# Redesigning a nanobody against ribosomal protein uS8

The target was small ribosomal subunit protein uS8: MNLSDPVANMLTSIRNANMRGYKTVIFPYSVFKWQICKKLVGNNFLSQCWYDDKNRNIKVDIKYANQNSRIHQIKKISKPSQHIHWQVAELKKNCRGRGFYFISTPFGLLTHREALAKNQGGKIIFFIS

The starting nanobody, numbered sequentially along its chain, was: QVQLVESGGGLVQAGGSLRLSCAASRRVFNLLTMAWFRQAPGKEREFVAKISDDGGTTTYGDSVKGRFTISRDNAEYLVYLQMDSLKPEDTAVYYCAATRLYGDFTGEEYFDYWGQGTQVTVSS

Predicted complex (target, then binder):
């Protein structure tokens, strides 16, 4: 567990639970993690998320259809030691395949399609497919 | 422990407008999904609208889509339901509801906190 990268720790917990077929994943709350979880619900990777204010945890349910989830790969892109920023031209070049790149922008956390629609670059947080 | 108090109900002519308000008692309001439900006499409670904790996502029941607008003021712990183009079939007791869940749901079983309700009557 890398305590200096709480987002990577959350993504690893989701990846591990997905690999084992678990439904629910629990991890410590933060505003940024909560924003990521809501985006994952909105893009149908998670079925729901909720905040447990008593224990300050986020709980998420992985979305399964016919015993299979929609999650095939999760990869943290920017690290504490190396921040990866892409401008619009780099987004167009690098985001061509299947899956979703999630980008931190002045408009908040966006998928690469949302960022391109706003003609906006930003810091690449993670990829999920 | 969240207390919800609705206000703004009353009698209005068909085609008119009314705005309902729901006041919440605690700062945890800013982390809750808020919703309005309604119940006409002899009918089951019906989903009307919901709004995410930050106001970024709204969902409407089919019977009110295009006529009703849900909004929230997180500084004052208020949620509103603006009801335009009211019809007699909109007559009901309207309930404010809240949940800690975020997701694609509209059933009343997902909501933990409920107000006492406010009567809306639309005359023909």

All structures and outcomes here were computed, and none was measured in the lab.

## L101E

The first design, L101E in CDR3, was a poorer predicted binder than the starting nanobody. Leu101 had rested against the target's Trp50, and with glutamate there was no reliable model of the complex. A carboxylate is probably a poor partner for that aromatic ring. The starting sequence remained the baseline.

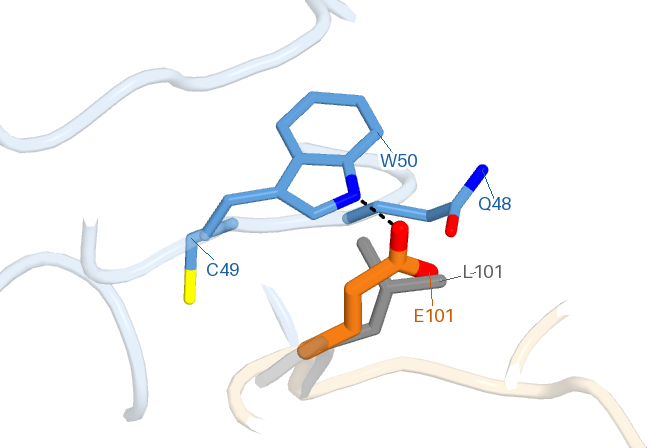
L101E beside target Gln48, Cys49 and Trp50, with the old side chain in gray, the new one in orange and target residues in blue. Dashes in these pictures mark polar contacts in a single prediction; the text follows the consensus of the predictions, so the two can differ.

## V28D

Swapping V28D in CDR1 left predicted binding about the same. Val28 had only grazed the target's Asp53, and aspartate put a second negative charge nearby. Any repulsion apparently cost little, but the swap was not kept.

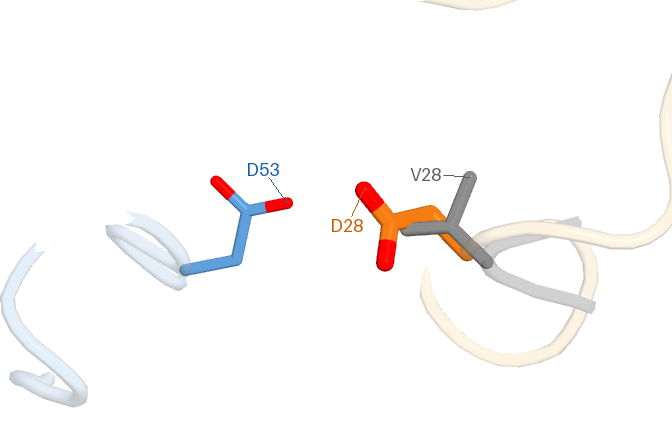
V28D next to the target's Asp53.

## D54M

With D54M in CDR2, the nanobody was predicted to bind more weakly. Its Asp54 had formed a salt bridge with the target's Lys38, which neutral methionine cannot do. That loss is a plausible cause, though the new complex was too uncertain to inspect.

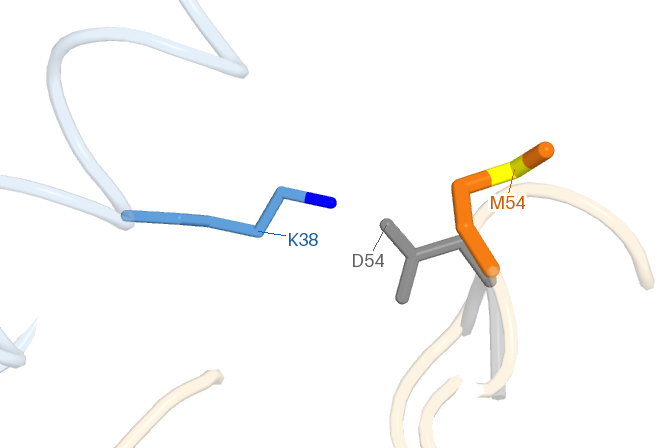
D54M next to the target's Lys38.

## Y102E

The predicted effect of Y102E in CDR3 was negative. Tyr102 had nestled against target Trp34, Lys38, Val41 and Cys49, with a backbone-to-backbone hydrogen bond to Cys49. The glutamate design had no dependable placement, perhaps because a small, charged side chain cannot cover this largely nonpolar patch as a ring does.

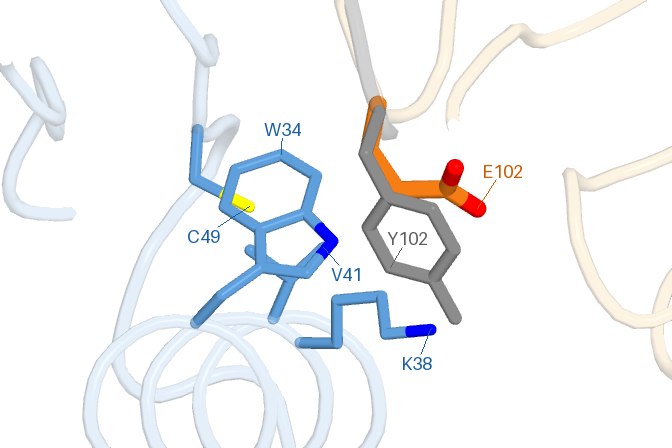
Y102E among target Trp34, Lys38, Val41 and Cys49.

## D54E + L101D

Combining D54E + L101D weakened predicted binding. The original residues had supplied a salt bridge to target Lys38 and packing against Trp50, and the new contacts could not be established. An acid at binder position 101 may again have been unwelcome, but either swap could be responsible.

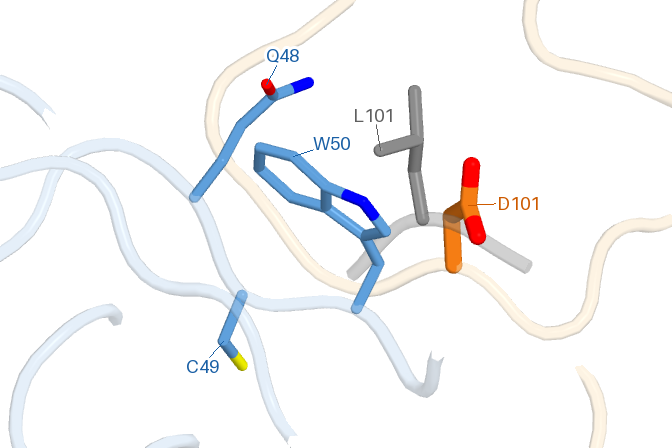
The L101D swap near target Gln48, Cys49 and Trp50.

## L101R

The L101R design was predicted to bind more tightly. Arginine preserved leucine's contact with target Trp50 and added a hydrogen bond to Gln48. Its long side chain can lie along an aromatic ring while its tip donates hydrogen bonds, which likely suits this pair of neighbours. This design became the baseline.

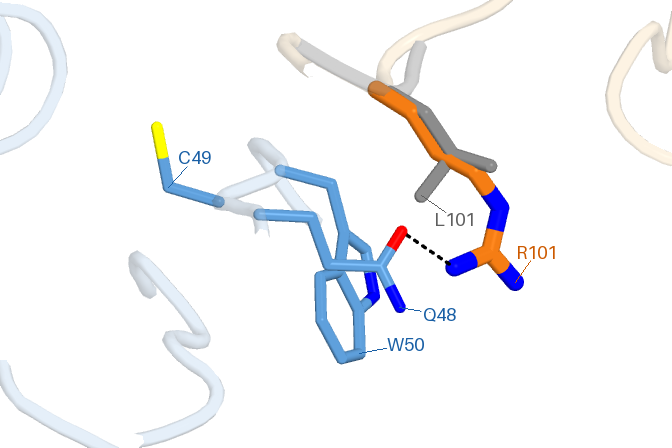
L101R with target Gln48, Cys49 and Trp50.

## V28L

Adding V28L gave a better predicted binder. Where valine had just brushed the target's Asp53, leucine packed against both that residue and target Tyr51. The extra reach seems to have closed a small gap. The baseline now carried V28L + L101R.

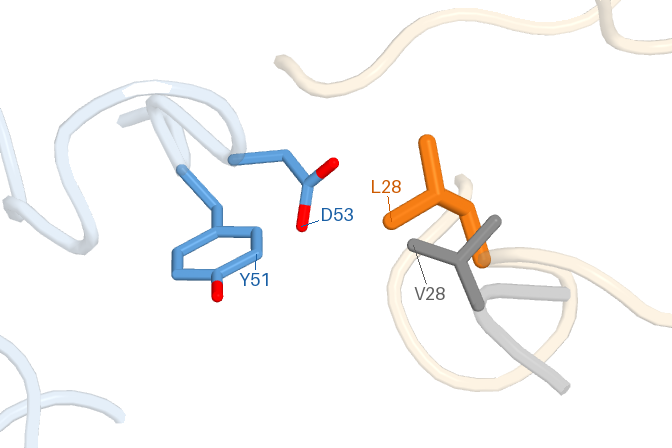
V28L beside target Tyr51 and Asp53.

## G103Y

Predicted binding was much weaker after G103Y in CDR3. Gly103 had made glancing contact with target Val41, Ser47 and Gln48, while tyrosine skimmed only the last two. The ring found no useful packing, but these contacts alone do not explain so large a drop.

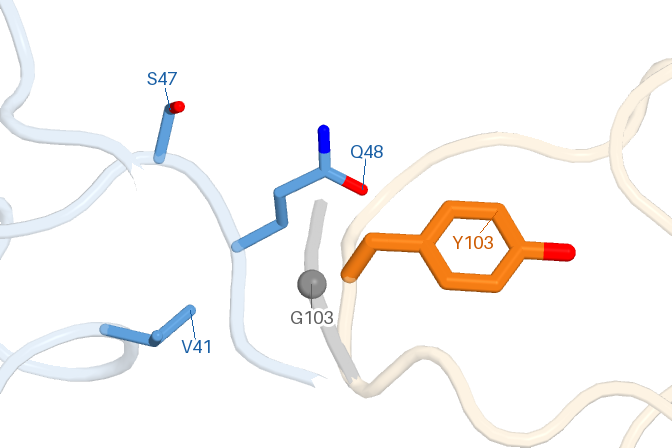
G103Y near target Val41, Ser47 and Gln48.

## Y102R

Y102R made a far poorer predicted binder. Tyrosine's fit against target Trp34, Lys38, Val41 and Cys49 gave way to a complex that could not be modelled with confidence. Since both charges had now fared badly here, the site probably prefers a neutral aromatic side chain.

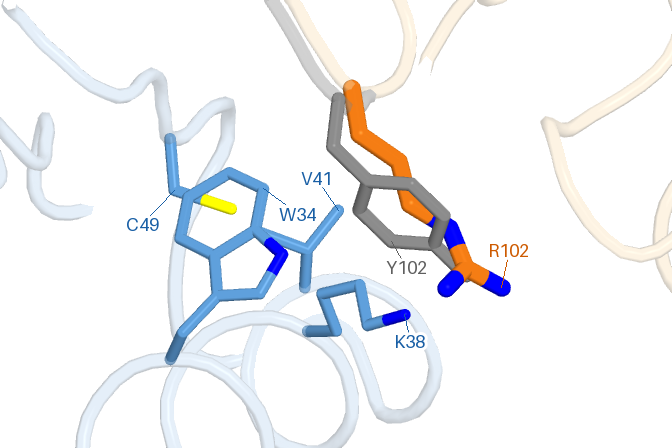
Y102R among target Trp34, Lys38, Val41 and Cys49.

## D54V + R101V

Together, D54V + R101V had a strongly negative predicted effect. Val54 hardly reached target Lys38, so that salt bridge was gone. Val101 sat against target Gln48 and Trp50 but lacked arginine's hydrogen bond. Both polar losses may have mattered.

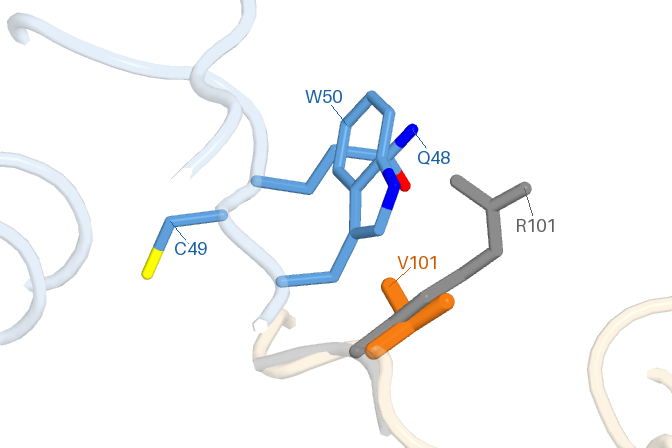
The R101V swap beside target Gln48, Cys49 and Trp50.

## R101S + G103R

The design with R101S + G103R was predicted to bind much more weakly. Ser101 still hydrogen-bonded to target Gln48 and touched Trp50, while Arg103 replaced glycine's faint contacts with packing and a hydrogen bond to Gln48. The contacts do not account for the result, a reminder that more interactions need not mean a better design.

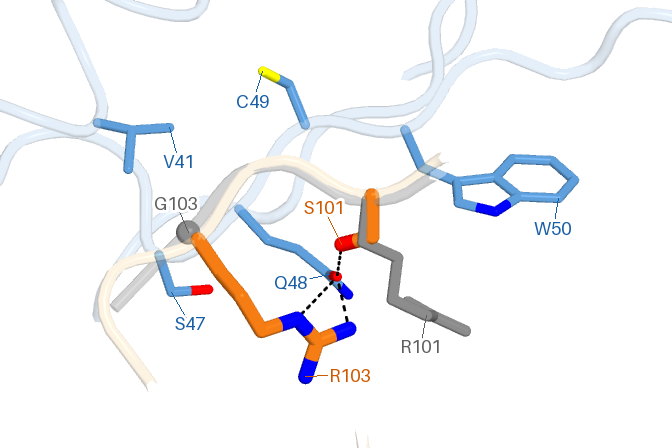
R101S + G103R with target Val41, Ser47, Gln48, Cys49 and Trp50.

## R101Y

On its own, R101Y led to weaker predicted binding. Tyrosine lay against target Gln48 and Trp50 but made no hydrogen bond to Gln48. This suggests that arginine offered more than bulk, through its hydrogen bond or perhaps its charge.

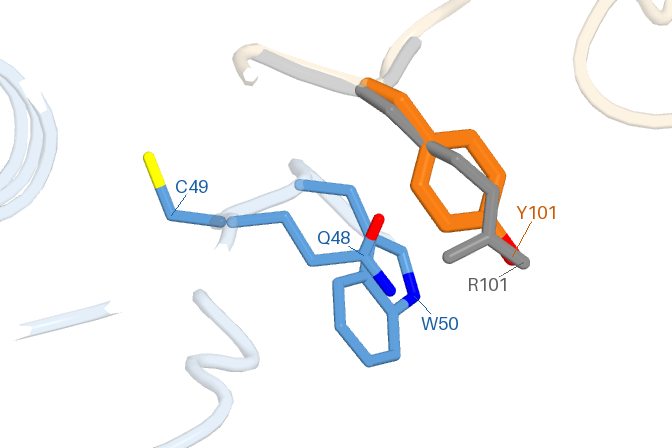
R101Y next to target Gln48, Cys49 and Trp50.

## D54E + R101N

Pairing D54E + R101N produced a much poorer predicted binder. Glu54 maintained the salt bridge to target Lys38, whereas Asn101 stayed on Trp50 but lost the hydrogen bond to Gln48. The binder's Arg100 also gained contact with Trp50. The missing hydrogen bond may have contributed, though a cost from the longer acid cannot be excluded.

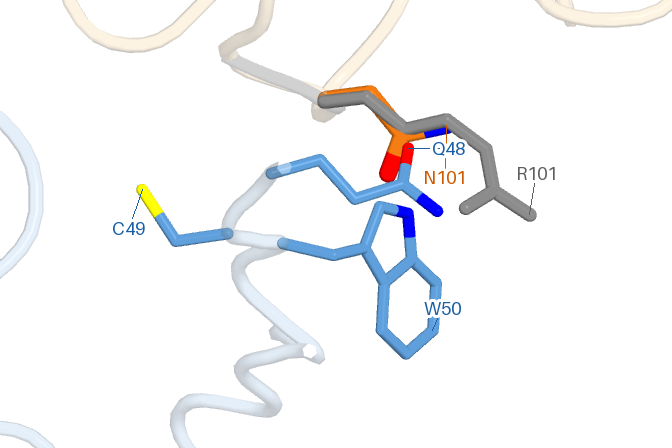
The R101N swap near target Gln48, Cys49 and Trp50.

## L31F

The predicted effect of L31F in CDR1 was neutral. Leucine and phenylalanine both leaned on target Tyr29 and Tyr51, so either hydrophobic side chain appears to serve. The baseline kept leucine.

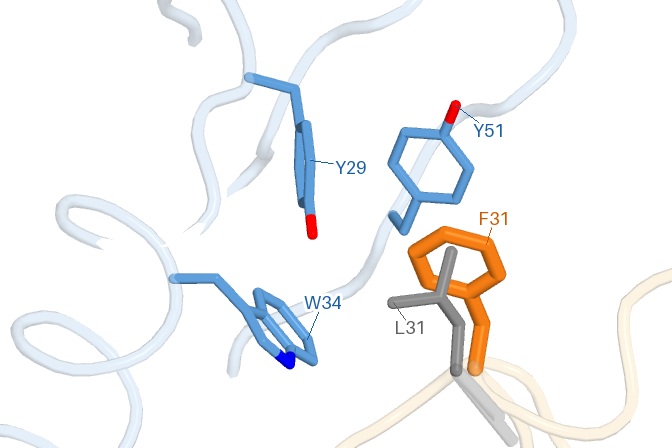
L31F among target Tyr29, Trp34 and Tyr51.

## D53P + G103S

With D53P + G103S, predicted binding was far weaker. The binder's Asp53, in CDR2, had hydrogen-bonded to target Trp34 and formed a salt bridge with Lys38, while Gly103 had only light contacts. No trustworthy arrangement emerged for the new design. Proline can make neither of those polar interactions and may distort the loop, but its effect cannot be separated from serine's.

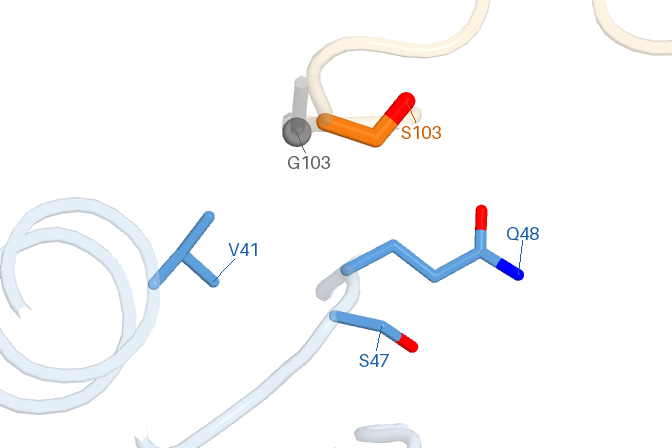
The G103S swap near target Val41, Ser47 and Gln48.

## R100L + G103N

The CDR3 swaps R100L + G103N gave a design predicted to bind much more tightly. Leu100 retained arginine's backbone hydrogen bond with target Tyr51 and added packing against that residue. Asn103 settled against target Gln48 and hydrogen-bonded to it, where glycine had scarcely made contact. The binder's Leu31 also picked up target Trp34.

Matching a nonpolar side chain to a ring and an amide to an amide could both have helped, but neither swap was tested alone. Both joined the baseline.

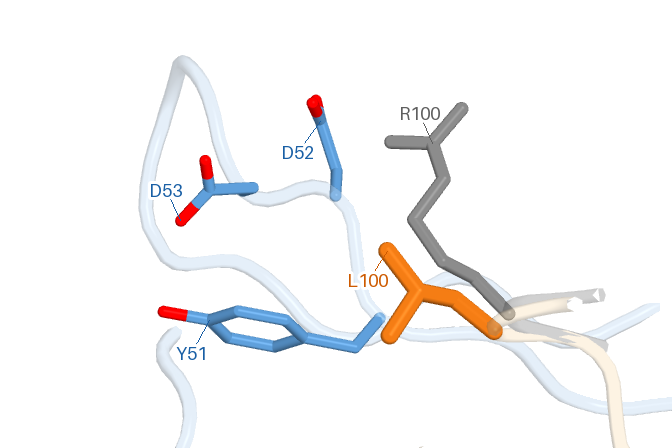
The R100L swap beside target Tyr51, Asp52 and Asp53.

## V28L + R100L + L101R + G103N

The best design overall carried V28L + R100L + L101R + G103N. It was a far better predicted binder than the starting nanobody, with a confidently modelled interface.

Its sequence was: QVQLVESGGGLVQAGGSLRLSCAASRRLFNLLTMAWFRQAPGKEREFVAKISDDGGTTTYGDSVKGRFTISRDNAEYLVYLQMDSLKPEDTAVYYCAATLRYNDFTGEEYFDYWGQGTQVTVSS

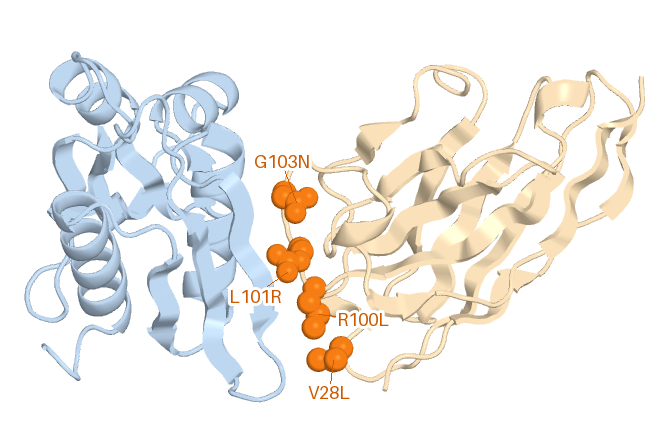
The whole final complex, with the target in pale blue, the binder in pale orange and the side chains changed from the start as orange spheres.

## What uS8 wants from a binder

The predictions favored a CDR3 that follows the target from Gln48 to Tyr51, held by backbone hydrogen bonds from binder positions 100 and 102. Tyrosine was preferred at 102, covering the patch around target Trp34 and Val41. Arginine did best at 101, combining packing on target Trp50 with a hydrogen bond to Gln48. Nonpolar Leu100 and polar Asn103 were favored as a pair.

In CDR2, the favored designs kept the binder's acidic Asp53 and Asp54 facing target Lys38. In CDR1, they had leucine at 28 and a hydrophobic residue at 31 around target Tyr51. The final model also showed a salt bridge from binder Arg27 to the target's Asp53, which no swap tested.

The predictions argued against either charge at binder position 102, an acid at 101, a nonpolar replacement at 54 and tyrosine at 103. Proline at 53 and arginine at 103 also deserve caution, although each appeared only alongside another swap.